The target is a response regulator receiver protein from Desulfovibrionaceae.

Target sequence: MKIMIVEKDLEFREHLALRLESAGLTVSESGNLQEAEKLARKSNSELDCVVLGLSGFGRSSLEFMENISTAVPELKVVLINRHNKIPLSIEAMNLGACAEISVPVDIAALAKTLHRCCSGCADKEH

Starting nanobody, numbered sequentially along the chain: QVQLQESGGGLVQPGGSLRLSCAASGSISSFDGMGWYRQAPGKQREQVATIFSDGPTNYADSVKGRFTISRDNAKNTVYLQMNSLKPEDTAVYYCNAKRFSSYDDSYSSWGQGTQVTVSS

Every structure and binding outcome here is a computational prediction, and none comes from an experiment.

## Mutant 1: an amide in CDR3

Q: What does S108N do to the starting nanobody?

A: It gives a predicted loss. The binder's S108 hydrogen bonds to the target's E11, and the longer asparagine does too, so the contacts don't explain the drop. The starting design remains the running best.

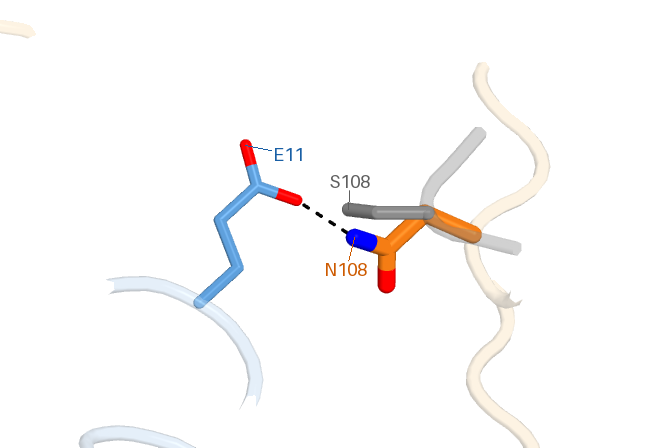
S108N beside the target's E11, with the old side chain in gray, the new one in orange and target residues in blue. Dashes in these pictures mark polar contacts in a single prediction; some don't hold up in repeat predictions, and the text doesn't count them.

## Mutant 2: CDR1 and CDR3 together

Q: How does G33H + S101D fare?

A: The predicted loss is large. In the running best, G33 grazes the target's H15, and the backbone of S101 hydrogen bonds to the target's R82. The mutant cannot be placed reliably on the target. A ring in place of glycine may crowd the interface, but either mutation could be responsible.

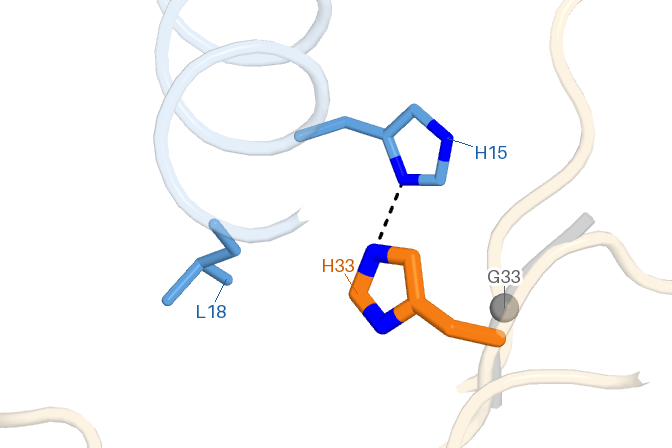
G33H with the target's H15 and L18.

## Mutant 3: a charge in CDR2

Q: What happens with D54S?

A: A large predicted loss follows. The binder's D54 forms a salt bridge with the target's R19, and with serine there the model finds no dependable binding arrangement. Serine is shorter and uncharged, which suggests that pairing an acid with this arginine helps hold the complex together.

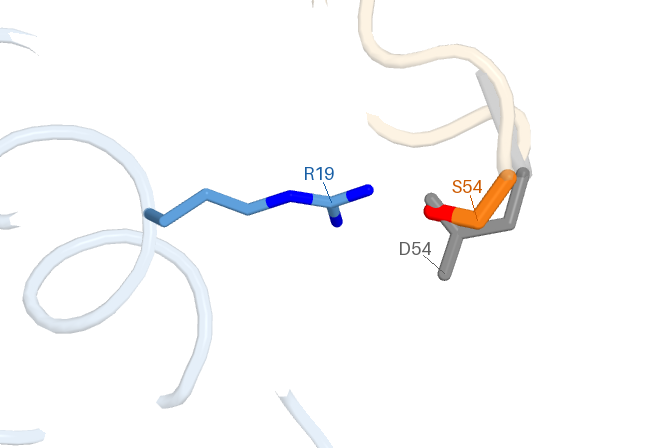
D54S near the target's R19, with the mutant laid onto the earlier design's pose.

## Mutant 4: positions 53 and 108

Q: Where does S53T + S108N land?

A: This pair brings a large predicted gain. Position 53 in CDR2 only brushes the target's R19, as serine or threonine. N108 now rests against the target's E11 and makes a backbone hydrogen bond with it, while the binder's T57 picks up a backbone hydrogen bond with the target's S22.

Since S108N alone was a predicted loss, adding T53 is what turns the result around, although it is never tried without N108. Its branched side chain may settle CDR2 into a more favorable shape. Both mutations are carried forward in the new running best.

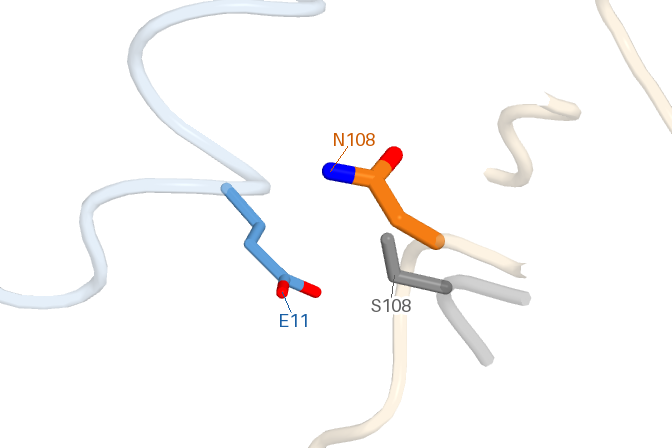
The S108N mutation of this pair, next to the target's E11.

## Mutant 5: a hydroxyl at position 100

Q: What is the effect of F100Y?

A: The model predicts a large loss. The binder's F100, in CDR3, nestles among the target's F12, H15, L16, R19, P104, V105 and I107, a mostly hydrophobic pocket. Tyrosine keeps F12, H15, P104 and V105 but loses L16, R19 and I107. Its hydroxyl probably suits the greasy surroundings poorly and changes how the ring sits.

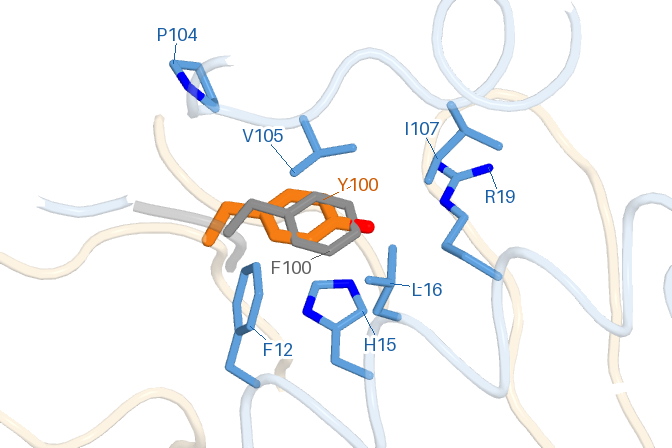
F100Y among the target's F12, H15, L16, R19, P104, V105 and I107.

## Mutant 6: acid length in CDR1

Q: How does D32E compare with the running best?

A: It comes out as a large predicted loss. Like D32, the glutamate leans on and hydrogen bonds to the target's H15 and forms a salt bridge with R19. Elsewhere, the binder's Y107 gains contact with the target's E11, while its F100 loses touch with R19. The extra methylene may disturb the fit around that arginine, though such modest changes hardly explain the size of the drop.

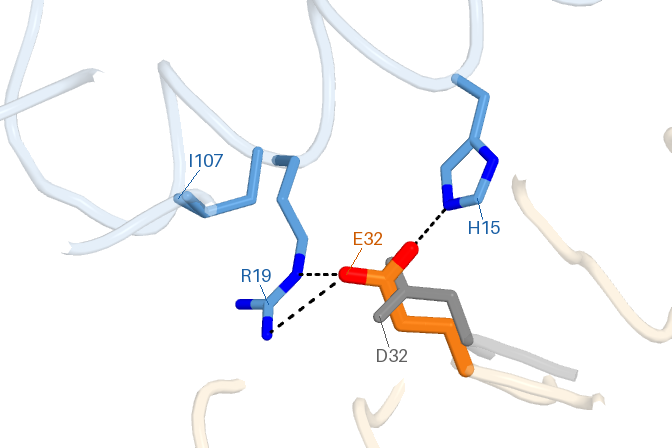
D32E with the target's H15, R19 and I107.

## Mutant 7: positions 100 and 106

Q: What comes of F100T + S106R?

A: The result is a large predicted loss. Before the change, F100 fills the target's hydrophobic pocket and S106 lies at the edge of the target's E11. Afterwards there is no trustworthy model of the complex. A small, polar threonine would plausibly leave the pocket underfilled, but its effect can't be separated from the arginine's.

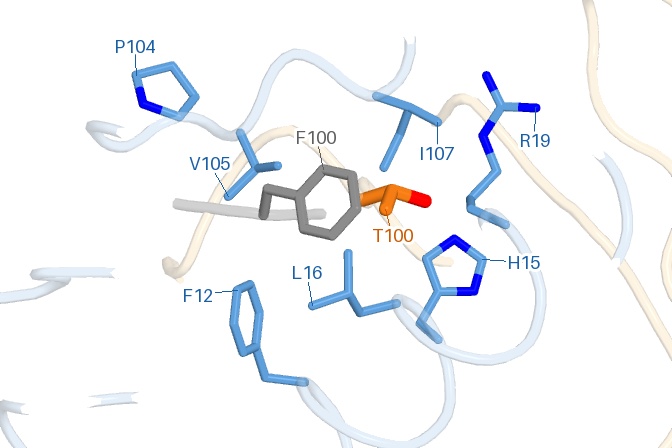
F100T with the target's F12, H15, L16, R19, P104, V105 and I107.

## Mutant 8: a hydrophobic side chain in CDR2

Q: How does the design respond to N58I?

A: It takes a large predicted loss. N58 lies against the target's L18, but the nanobody shifts and I58 ends up against E11 and E14. The binder's framework residues Y37 and Q47 gain contacts with E11, and Q47 leaves L18. The target's R19 loses both its salt bridge with the binder's D32 and its contact with F52. The polar amide may help set the nanobody's position in a way isoleucine cannot.

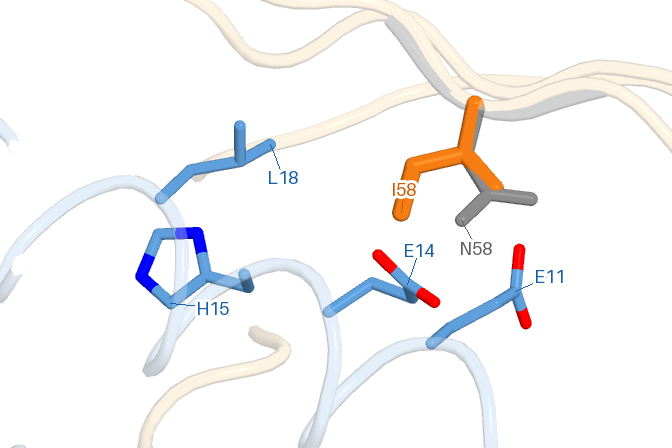
N58I with the target's E11, E14, H15 and L18, with the old binder laid onto the new pose.

## Mutant 9: moving an acid along CDR3

Q: What does D105S + N108D change?

A: The pair produces a predicted loss. The binder's D105 sits close to the target's like-charged D9, but also forms a salt bridge with R82 and a hydrogen bond with H83. Serine merely skims D9 and R82. D108 keeps the asparagine's contacts with the target's E11 while putting a negative charge beside it.

The binder's K98 gains contact with the target's L18, and its W110 hydrogen bonds to E11. The missing salt bridge, the new repulsion or both may outweigh these additions.

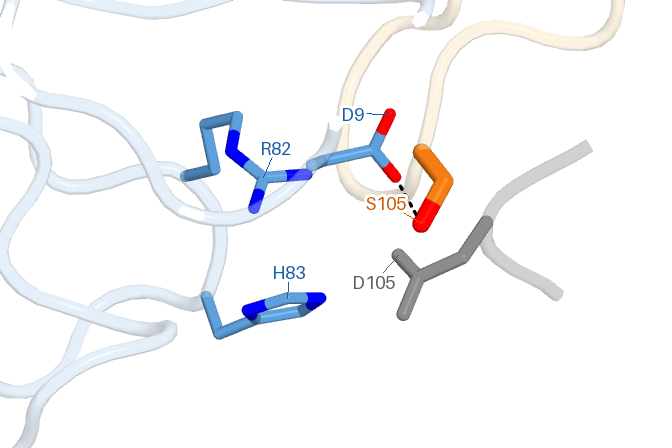
D105S beside the target's D9, R82 and H83.

## Mutant 10: methionine in CDR2

Q: What is the outcome of F52M?

A: A large loss is predicted. The binder's F52 lies across the target's H15, L18, R19 and S22, along a helix, and the methionine version has no convincing docked position. Methionine is hydrophobic too, but its flexible chain probably can't replace the flat, rigid face of a ring.

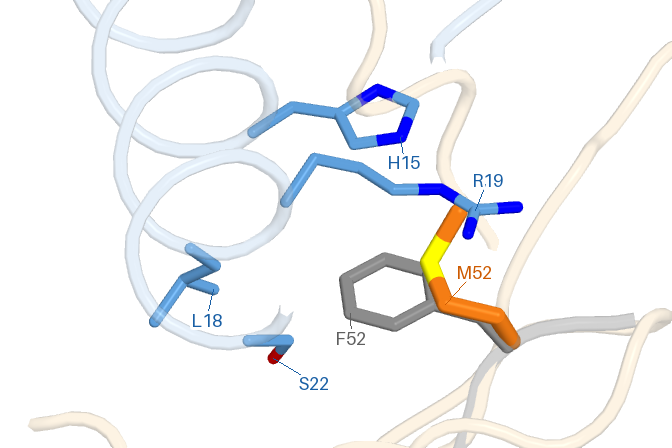
F52M with the target's H15, L18, R19 and S22, with the mutant laid onto the earlier design's pose.

## Mutant 11: basic residues in CDR3

Q: How does K98I + R99S turn out?

A: It scores as a large predicted loss. In the running best, K98 presses against the target's H15 and R99 touches it lightly. With both replaced, the model cannot settle on a complex. Removing these long, positive side chains could alter the shape of CDR3 or its attraction to nearby target acids, and neither mutation can be singled out.

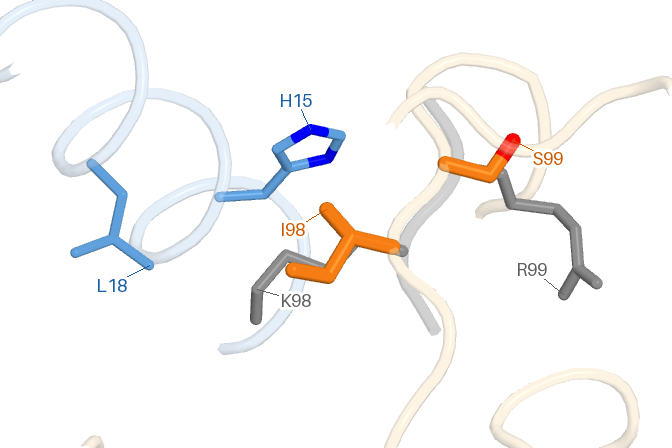
K98I + R99S near the target's H15 and L18, with the mutant laid onto the earlier design's pose.

## Mutant 12: a branched side chain at position 100

Q: What does the model make of F100I?

A: It predicts a loss. Of the target pocket that phenylalanine fills, isoleucine reaches only H15, although the binder's D104 gains a backbone hydrogen bond with the target's R82. Being hydrophobic seems insufficient here without the reach of an aromatic ring.

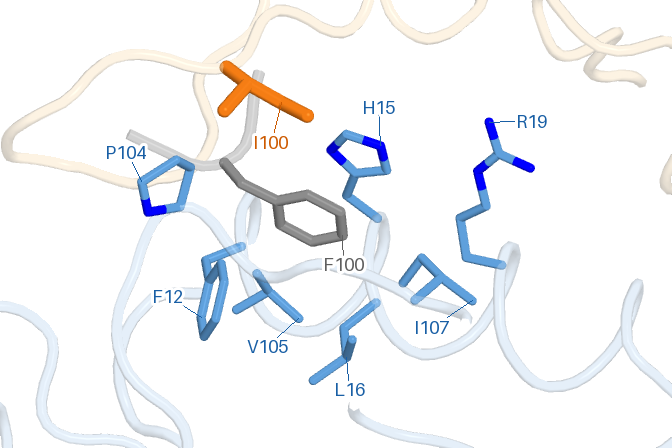
F100I with the target's F12, H15, L16, R19, P104, V105 and I107.

## Mutant 13: proline and tyrosine in CDR3

Q: What follows from F100P + N108Y?

A: Together they give a large predicted loss. Proline gives up the pocket and just grazes the target's H15. Y108 keeps the contacts with the target's E11 and extends to E14 and H15, hydrogen bonding to E14 and to the H15 backbone. The binder's S101 also meets the target's F12. These additions probably can't offset an empty pocket, though the pairing hides each mutation's own effect.

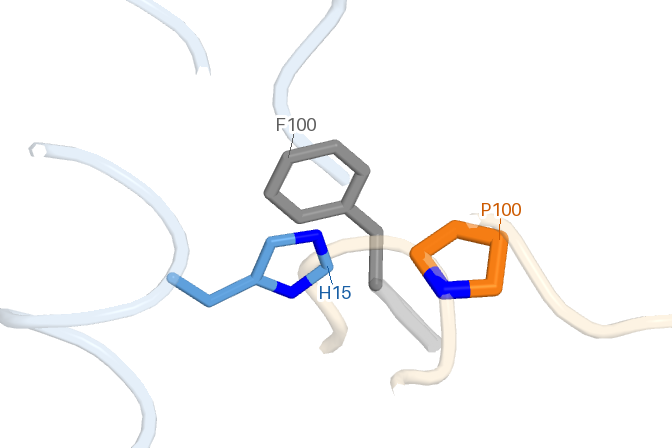
F100P near the target's H15, with the old binder laid onto the new pose.

## Mutant 14: alanine in CDR2

Q: Where does F52A leave the design?

A: It leaves it with a large predicted loss. Alanine removes the ring that covers the target's H15, L18, R19 and S22, and no reliable complex emerges. Taken with F52M, this suggests that the helix surface needs a broad, flat partner.

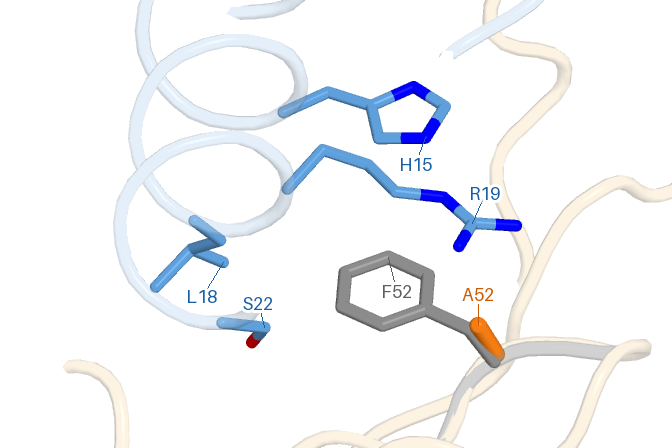
F52A with the target's H15, L18, R19 and S22, with the mutant laid onto the earlier design's pose.

## Mutant 15: tryptophan at position 100

Q: How does F100W perform?

A: It yields a predicted gain. Tryptophan keeps all of phenylalanine's target neighbors, F12, H15, L16, R19, P104, V105 and I107, and the binder's Y107 newly rests against the target's R82. The larger ring system probably fills the pocket more fully, without the projecting hydroxyl of tyrosine. F100W joins S53T + S108N in the running best.

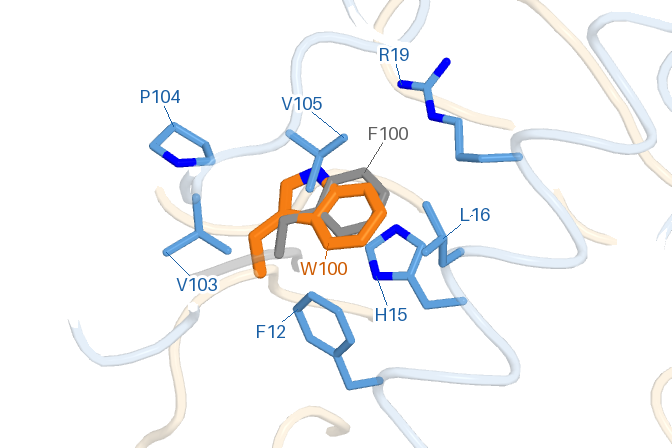
F100W among the target's F12, H15, L16, R19, V103, P104 and V105.

## Mutant 16: hydroxyls at positions 52 and 108

Q: What happens with F52Y + N108T?

A: The prediction is a large loss. In the running best, F52 sits against the target's L18 and R19, while N108 contacts E11 and makes a backbone hydrogen bond with it. The mutant's placement is too uncertain to read contacts from. The added hydroxyl at 52 or the branching at 108 could be the obstacle.

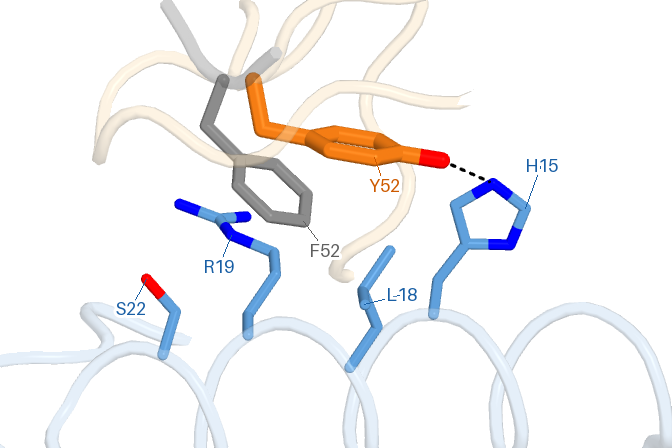
F52Y with the target's H15, L18, R19 and S22.

## Mutant 17: neighbors in CDR3

Q: What is the result of Y107W + N108D?

A: This pair shows a large predicted loss. The binder's Y107 lies against the target's D9, F12 and R82, hydrogen bonds to R82 and, like N108, makes a backbone hydrogen bond with E11. No credible complex is found for the mutant. Tryptophan lacks the hydroxyl and aspartate brings a like charge toward E11, so either could contribute.

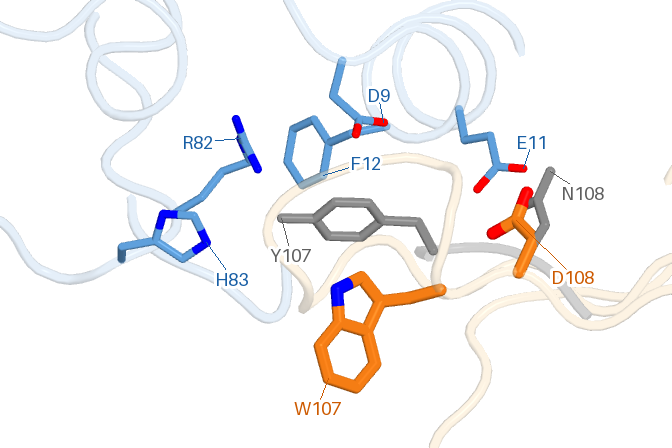
Y107W + N108D near the target's D9, E11, F12, R82 and H83, with the mutant laid onto the earlier design's pose.

## What the target wants

The overall best design is mutant 15, carrying S53T + F100W + S108N. It is a large predicted gain over the start, and its interface is modelled with confidence.

Final sequence: QVQLQESGGGLVQPGGSLRLSCAASGSISSFDGMGWYRQAPGKQREQVATIFTDGPTNYADSVKGRFTISRDNAKNTVYLQMNSLKPEDTAVYYCNAKRWSSYDDSYNSWGQGTQVTVSS

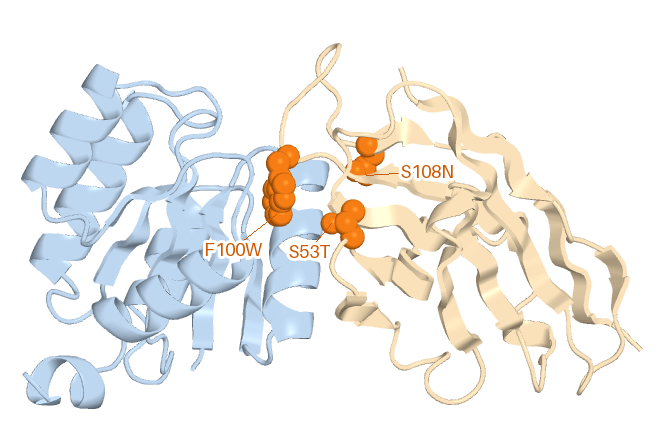
The final complex, with the target in pale blue, the binder in pale orange and the side chains that differ from the start as orange spheres.

The predictions favor a large aromatic at binder position 100, filling the pocket around the target's F12, L16, P104, V105 and I107. Tryptophan does best, followed by phenylalanine. Around the target's R19 they favor aspartates at binder positions 32 and 54, with phenylalanine at 52 covering L18 and R19. Asparagine suits position 58, where it finally hydrogen bonds to the target's E21 and the backbone of L18.

The binder's K98 and R99 meet the target's H15, its Y37 meets E14, and its S106, Y107 and N108 gather around E11, with Y107 also reaching R82. These are sensible to keep, though the evidence for each individually is thin. N108 is favored only in company with T53.

The predictions argue against tyrosine or smaller side chains at 100, removing the ring at 52, lengthening the acid at 32, neutralizing 54 and placing isoleucine at 58. More tentatively, since they are only tried in pairs, they also discourage bulk at 33 and an acid at 108 beside the target's E11.